Side-chain changes in a nanobody against a toxin-antitoxin translational repressor

A phenylalanine on one of the target's helices offers a broad, nonpolar ring in a site that also holds charged helical residues and a stretch of strand. The target is the cytotoxic translational repressor of a toxin-antitoxin stability system, and the binder is a 125-residue nanobody.

Target sequence: MAKEKFKVIIVPSFQKEIERIKEKKQLEMIFKSIEKIEKMGKNAIKLLHVRDKYILGEIKFMNPPYRLYVIVNQEDEKFYVVRWEHKEKQQKVINQLTEKLEYAFESGIKNIMELFSH

Starting nanobody: EVQLVESGGGLVQPGGSLRLSCAASGFTFSSYYMYWVRQAPGKGLEWVSEIDLYDVLSKYPQSVRGRFTISRDNAKNTLYLQMNSLRPEDTAVYYCAKNEEDSVTFSGSVEFLVRGQGTLVTVSS

The predicted pose of the binder on its target:
């Protein structure tokens, strides 16, 4: 079986978030989602915003009702896992991520790792 | 300088067990997916196991599933492989390995992993 997979990167700020997660079920949901993205790429995520240079997407869960937020670099098809958040904050998170990405691309900052390094 | 130092290999009878260790230094161990790969005499490299950053999910090929267990201790910068129910075909040099980039999943070719010097496991009567 071929071992070619989509590349999924956990950005530094999200790694810090994961370190604070105590519930093993939530950690399993996150890492199983990463595996799904590795296998299916864009087909694993719901596309929220599609731009020439990037896609903002999510994987939704119902129980517990969390969202995993993912950014895709359109040039190299790398997937960046950036945020894990309860659905109650969904619009706030989408607005924050969109603002960050739009500002970065307008300013010539194209390195997604830098945007999420803290 | 990145260092991966494997230990715990040796001679064991079929059906026996061994626990391999890998001491890591020169990089932020907790930021990397870690791997075990092996090379049997006269053969190419074979992927044996993968573990995520925090030991949440682990993966194995069918040839070792149920017999081998990968684990890690991020406080000690150490990777482990528990090998049970060993068979003669498990005879190989075992290598601890990592990707070159932080937190990047394995891209399907074991030759591109950064690996240590290896530890020999011989399973023989």
């Amino acid at each position: 079986m071929a071992k070619e997979k989509f590349k999924v990167i956990i950005v530094p700020s999200f790694q810090k978030e994961i370190e604070r997660i105590k519930e093993k079920k939530q950690l399993e949901m996150i890492f199983k989602s990463i595996e799904k993205i590795e296998k299916m790429g864009k087909n694993a995520i719901k596309l929220l915003h599609v731009r020439d240079k990037y896609i903002l997407g999510e994987i939704k869960f119902m129980n517990p009702p969390y969202r995993l937020y993912v950014i895709v670099n359109q040039e190299d098809e790398k997937f960046y896992v950036v945020r894990w958040e309860h659905k109650e904050k969904q619009q706030k998170v989408i607005n924050q991520l969109t603002e960050k990405l739009e500002y970065a691309f307008e300013s010539g900052i194209k390195n997604i790792m830098e945007l999420f390094s803290h | 300088e990145v260092q991966l130092v494997e230990s715990g290999g040796g001679l064991v009878q079929p059906g026996g067990s061994l626990r391999l260790s890998c001491a890591a230094s020169g990089f932020t161990f907790s930021s990397y997916y870690m791997y075990w790969v092996r090379q049997a005499p006269g053969k190419g490299l074979e992927w044996v196991s993968e573990i995520d950053l925090y030991d949440v999910l682990s993966k194995y090929p069918q040839s070792v599933r149920g017999r081998f267990t990968i684990s890690r201790d991020n406080a000690k910068n150490t990777l482990y492989l528990q090998m049970n129910s060993l068979r003669p075909e498990d005879t190989a040099v075992y290598y601890c390995a990592k990707n070159e980039e932080d937190s990047v999943t394995f891209s399907g070719s074991v030759e591109f992993l950064v690996r240590g010097q290896g530890t020999l496991v011989t399973v023989s009567s």

Numbering runs sequentially along each chain and follows no antibody scheme. At the start, the nanobody's CDR2 loop gathers around that phenylalanine, target F31, while CDR1 meets target Q15 and CDR3 lies along target K7 to I10. Each variant is compared with the baseline, the best design so far. All structures and outcomes here come from computation, and none is measured in an experiment.

The binder with T105→H is a far weaker predicted hit than the baseline. In CDR3, T105 rests against target E38 and hydrogen-bonds to it. The histidine variant cannot be placed reliably on the target, perhaps because its ring needs more room than the compact threonine does.

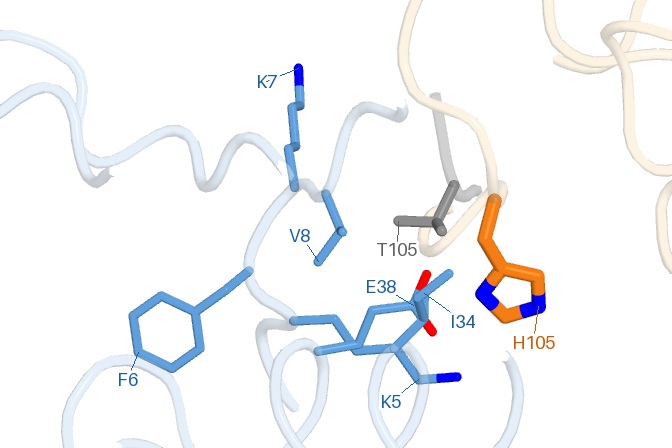
T105→H, with the old side chain in gray, the new one in orange, and target K5, F6, K7, V8, I34 and E38 in blue. Only one of the repeated predictions is pictured each time, with dashes for its possible hydrogen bonds; the text goes by what most predictions agree on, which may be fewer bonds.

If L53→F and D102→S go ahead, the baseline is expected to remain the better binder. L53 in CDR2 lies against target I10 and Q15, whereas D102 in CDR3 only grazes target I9. Crowding by the phenylalanine is plausible, but the variant's pose is uncertain and neither change is tested alone.

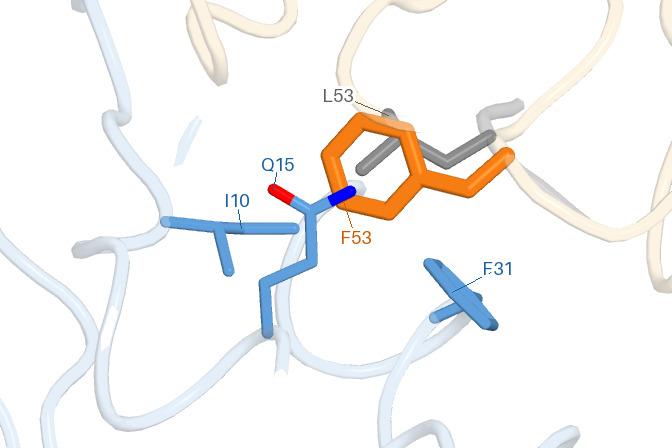
L53→F beside target I10, Q15 and F31.

The predicted consequence of L57→T with K59→N is greatly weakened binding. In CDR2, L57 covers target F31 and K32, and K59 forms salt bridges with target E35 and E38. No dependable pose emerges. Threonine offers less nonpolar surface and asparagine has no charge, so either loss could matter.

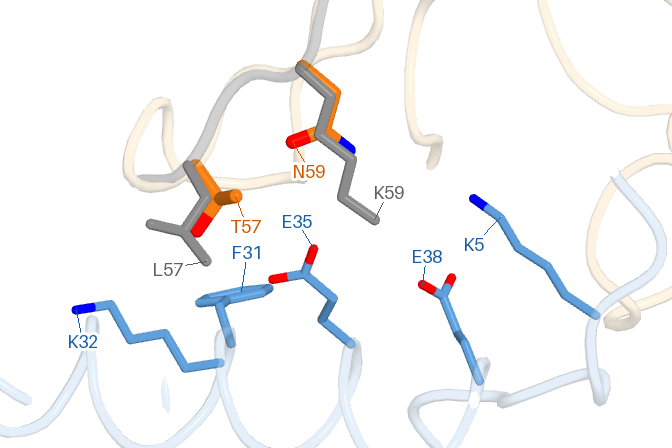
L57→T and K59→N laid onto the baseline pose, near target F31, K32, E35 and E38.

The mutant with Y54→N and S103→T should, by prediction, bind far less avidly than the baseline. Y54 in CDR2 contacts target I18, E19 and F31 and hydrogen-bonds to target Q15 and E19, while S103 in CDR3 meets target I10. The new contacts are uncertain, though a small, polar asparagine probably covers this helical surface poorly.

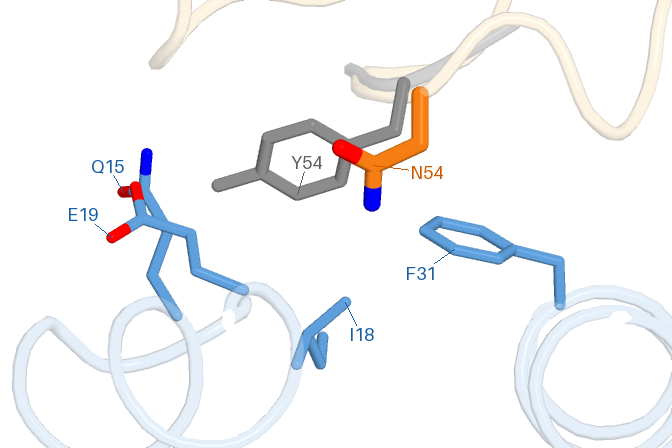
Y54→N laid onto the baseline pose, with target Q15, I18, E19 and F31.

Here the binder carries E101→W and F106→Y, both in CDR3, and falls far below the baseline in modelled binding. E101 makes a salt bridge with target K78, which tryptophan cannot supply, and F106 just brushes target K5. Without a reliable pose, the lost charge cannot be separated from the added bulk.

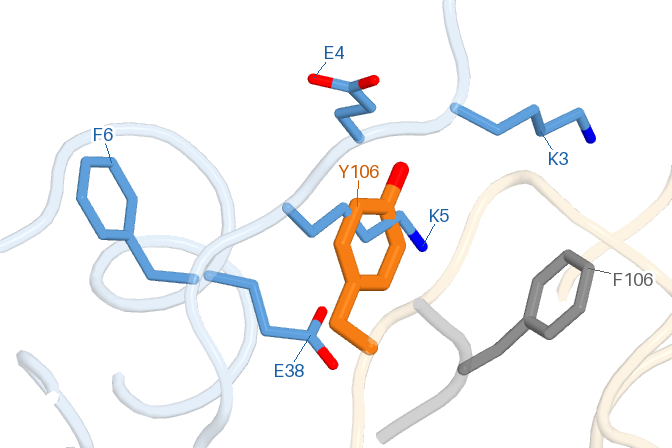
F106→Y superimposed on the baseline pose, near target K3, E4, K5, F6 and E38.

With E101→D and T105→I, the binder is a much weaker computed hit than the baseline. Aspartate keeps the charge that pairs with target K78 but shortens its reach. Isoleucine keeps threonine's branching but lacks the hydroxyl for bonding to target E38. Either could explain the result, and the model settles on no clear arrangement.

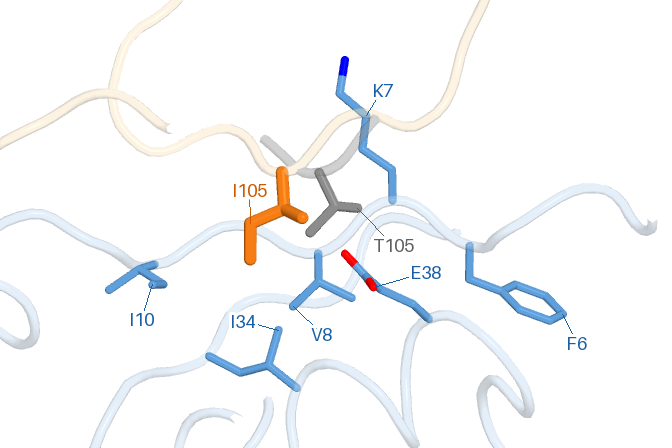
T105→I among target F6, K7, V8, I10, I34 and E38.

If Y54→F is made alone, the baseline is predicted to be roughly matched, and it stays in place. The ring still meets target I18, E19 and F31, without tyrosine's hydrogen bonds to target Q15 and E19. Target Q15 also trades a hydrogen bond with the backbone of binder S30 for one with binder S103. The tyrosine hydroxyl therefore seems dispensable.

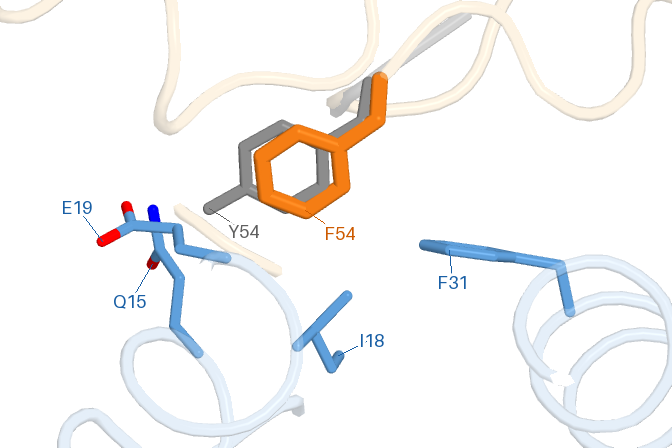
Y54→F beside target Q15, I18, E19 and F31.

The modelled consequence of S103→E is sharply weakened binding. The serine sits against target I10, and the glutamate variant has no trustworthy placement. A likely reason is the cost of stripping water from a charged group beside a nonpolar side chain.

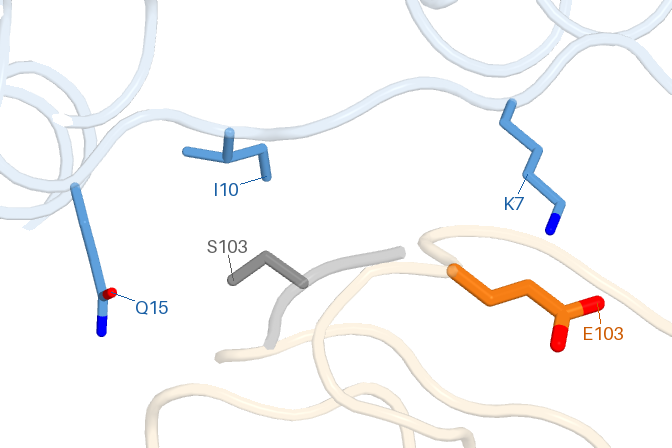
S103→E laid onto the baseline pose, with target K7, I10 and Q15.

The mutant with T105→Y and F106→E is expected to bind far less avidly than the baseline. A large ring replaces the threonine bonded to target E38, and an acid replaces the ring that skims target K5. The pose is unresolved, but crowding at binder position 105 would agree with the histidine result.

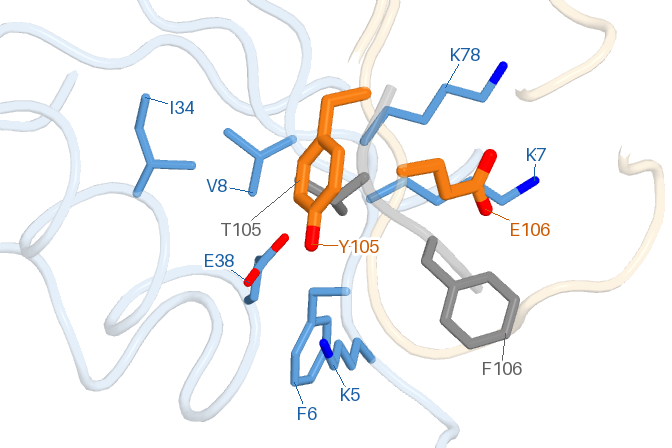
T105→Y and F106→E overlaid on the baseline pose, near target K5, V8, I34 and E38.

This binder carries Y54→F and L57→D, and it greatly underperforms the baseline in predicted binding. Since Y54→F alone is about neutral, the loss points to L57→D. No reliable structure shows the new contacts, but aspartate is presumably a poor substitute for leucine against target F31, even with the positive target K32 nearby.

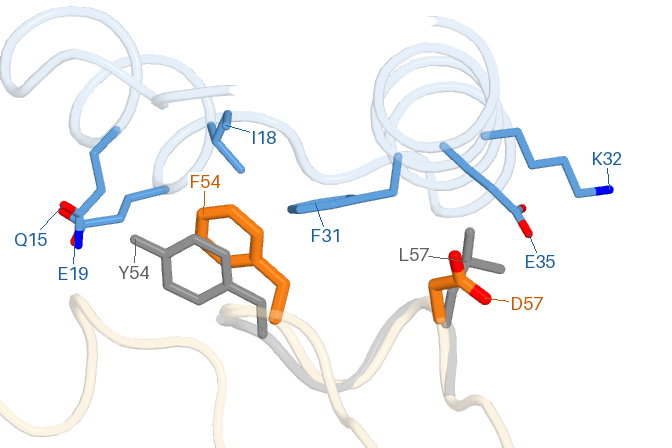
Y54→F and L57→D laid onto the baseline pose, with target I18, E19, F31 and K32.

The binder with Y33→M, in CDR1, is a far weaker predicted hit than the baseline. Y33 makes only glancing contact with target I10, F31 and I34, and the variant's placement is uncertain. These contacts do not explain so large a loss, though the ring might help support the binding loops.

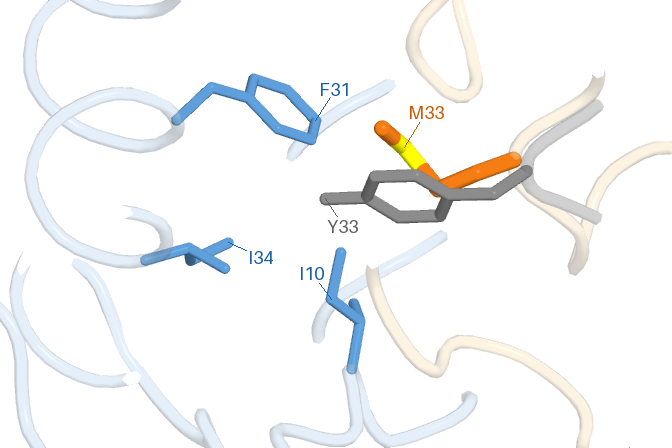
Y33→M near target I10, F31 and I34.

If F106→D goes ahead, the baseline is computed to be the better binder by far. F106 scarcely reaches target K5 and the variant yields no firm pose, so the contacts again leave the result unexplained. The ring may help hold CDR3 in shape.

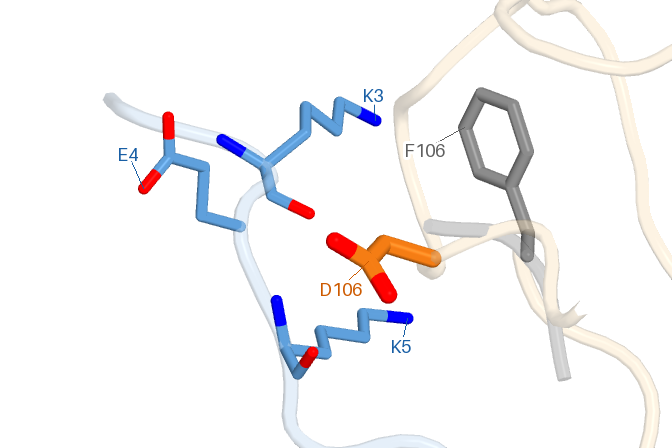
F106→D superimposed on the baseline pose, near target K3, E4 and K5.

The predicted consequence of S30→R with Y54→L is greatly strengthened binding, and this variant becomes the baseline. In CDR1, R30 keeps the backbone hydrogen bond to target Q15 and adds a salt bridge with target E19. L54 gives up tyrosine's hydrogen bonds and nestles against target I18, L27 and F31.

Elsewhere, binder S103 gains a hydrogen bond to the backbone of target V8, binder T105 reaches target K5, and binder E50 is no longer close to the like charge of target E38. The pair may divide the work, with arginine serving the acid and leucine the nonpolar patch, but neither can take the credit alone.

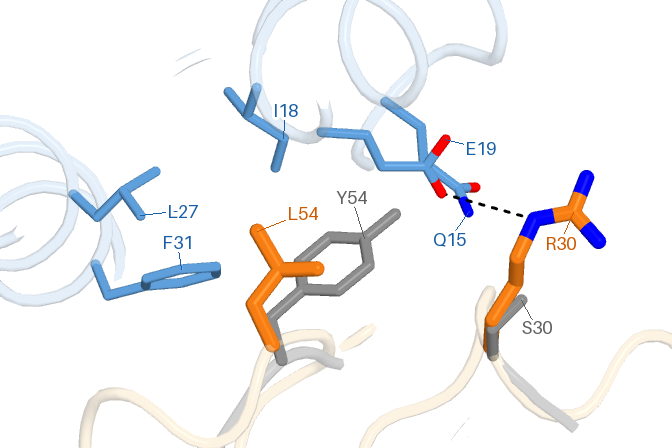
S30→R and Y54→L with target Q15, I18, E19, L27 and F31.

The mutant with Y33→W and T105→F is expected to bind much less avidly than this new baseline. There, Y33 leans on target F31, while T105 fits among target K5, K7 and E38, hydrogen-bonding to that glutamate and to the backbone of target F6 and V8. Both replacements are bulkier and may not fit, although no dependable pose confirms this.

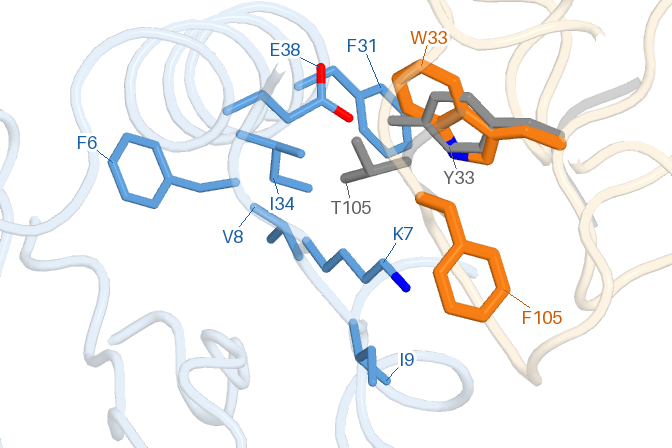
Y33→W and T105→F among target F6, K7, V8, F31, I34 and E38.

Carrying L54→V and V104→F, the binder falls far short of the baseline in modelled binding. V54 still touches target I18, L27 and F31. In CDR3, V104 contacts target V8 and I10 and pairs its backbone with that of V8, whereas F104 rests on target I9 instead. Binder D102 also loses target M113, and binder T105 loses target K5 and its bond to the target F6 backbone. This suggests a disturbed CDR3, though the shorter valine may contribute.

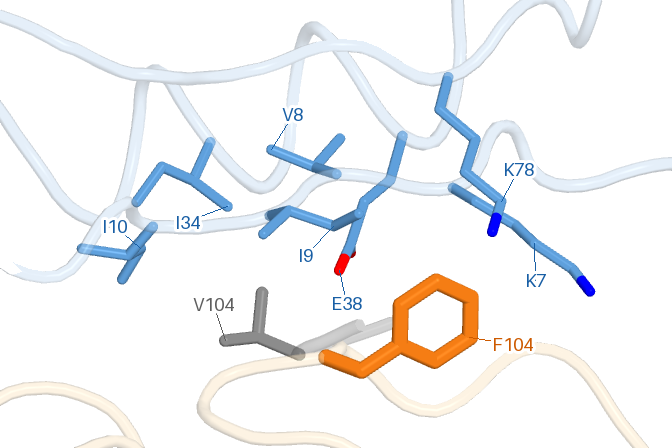
V104→F beside target K7, V8, I9 and I10.

With D52→L and E101→W, the binder is a far weaker computed hit than the baseline. D52 in CDR2 lies against target F31, and E101 in this baseline forms its salt bridge with target K7. The variant cannot be positioned with confidence. Both variants containing E101→W fare poorly, which hints that the acid matters without isolating it.

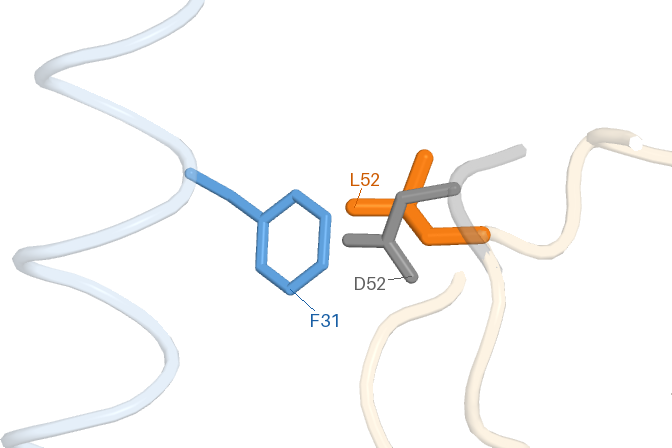
D52→L beside target F31.

If D102→S and V104→S go ahead, the baseline is predicted to be outperformed, so both are carried forward. D102's contact with target M113 gives way to a light touch of S102 on target I9. S104 only skims target K7, V8 and I9, without valine's packing or backbone bond. Meanwhile, binder S103 exchanges its bond to the target V8 backbone for a backbone-to-backbone hydrogen bond with target I10, and binder E101 settles against target K7.

Binder L54 also shifts from target L27 to E19, and binder Y33 eases off target F31. Small serines may let CDR3 lie more favorably along the strand, which would explain a gain despite lighter contacts at the changed positions.

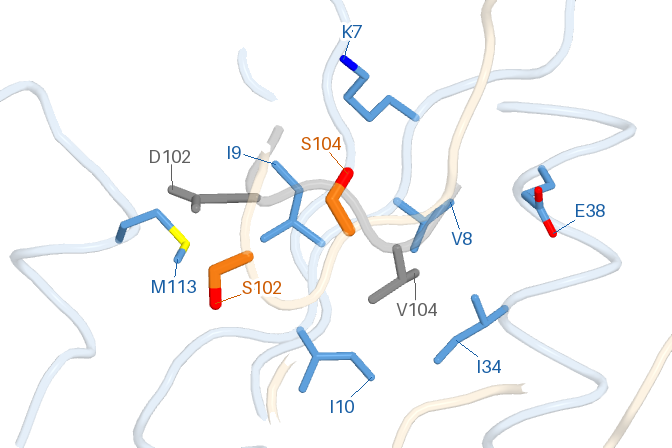
D102→S and V104→S with target K7, V8, I9, I10 and M113.

The computed consequence of S103→L is strengthened binding, and the change is kept. L103 retains the backbone pairing with target I10, and it replaces serine's packing there and its hydrogen bond to target Q15 with packing against target P12 and Q15. Binder T105 gains contact with target V8. In exchange, binder R30 loses its backbone bond to target Q15, binder L53 draws away from that glutamine, and binder E101 no longer presses against target K7. Since glutamate fares so poorly here in an earlier baseline, the benefit probably comes from nonpolar surface more than from size.

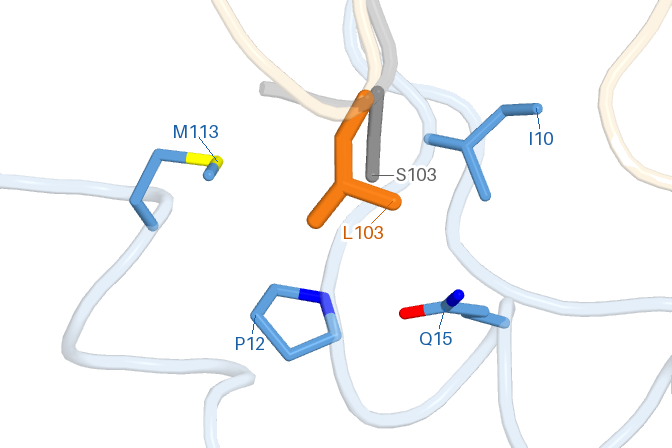
S103→L beside target I10, P12, Q15 and M113.

The best design overall combines S30→R, Y54→L, D102→S, S103→L and V104→S. It is predicted to bind far better than the start, and its interface is modelled with confidence.

Final nanobody: EVQLVESGGGLVQPGGSLRLSCAASGFTFRSYYMYWVRQAPGKGLEWVSEIDLLDVLSKYPQSVRGRFTISRDNAKNTLYLQMNSLRPEDTAVYYCAKNEESLSTFSGSVEFLVRGQGTLVTVSS

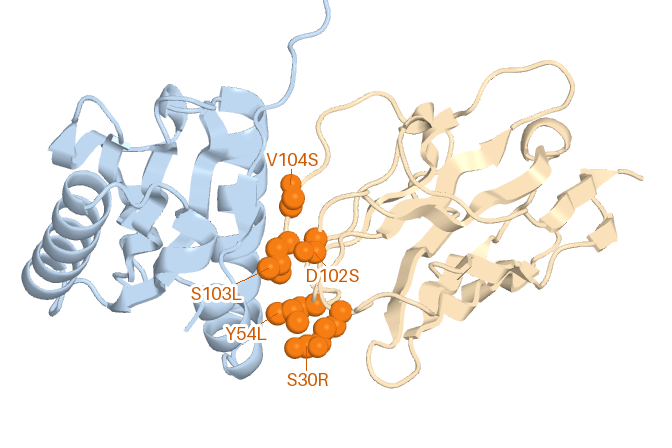
The whole final complex, with the target in pale blue, the binder in pale orange and the side chains that differ from the start as orange spheres.

On the target's helices, the predictions favor nonpolar cover for F31 and its neighbors, supplied by binder L54, V56 and L57, with D52 alongside. Position 54 appears to need hydrophobic contact more than hydrogen bonds. Positive side chains suit the acids around this patch: binder R30 pairs with target E19, and binder K59 with target E35 and E38. Binder S31 adds a hydrogen bond to target Q15.

Along the strand, the predictions favor backbone pairing of binder positions 103 and 105 with target I10 and V8. The preferred CDR3 has glutamate at 101 for a target lysine, serines together at 102 and 104, leucine at 103 and a compact threonine at 105. The results argue against acids at binder positions 57, 103 and 106, against larger residues at 105 and, less certainly, against a ring at 104. They also favor keeping the aromatic binder residues Y33 and F106, whose replacement can be costly even though their direct contacts are slight.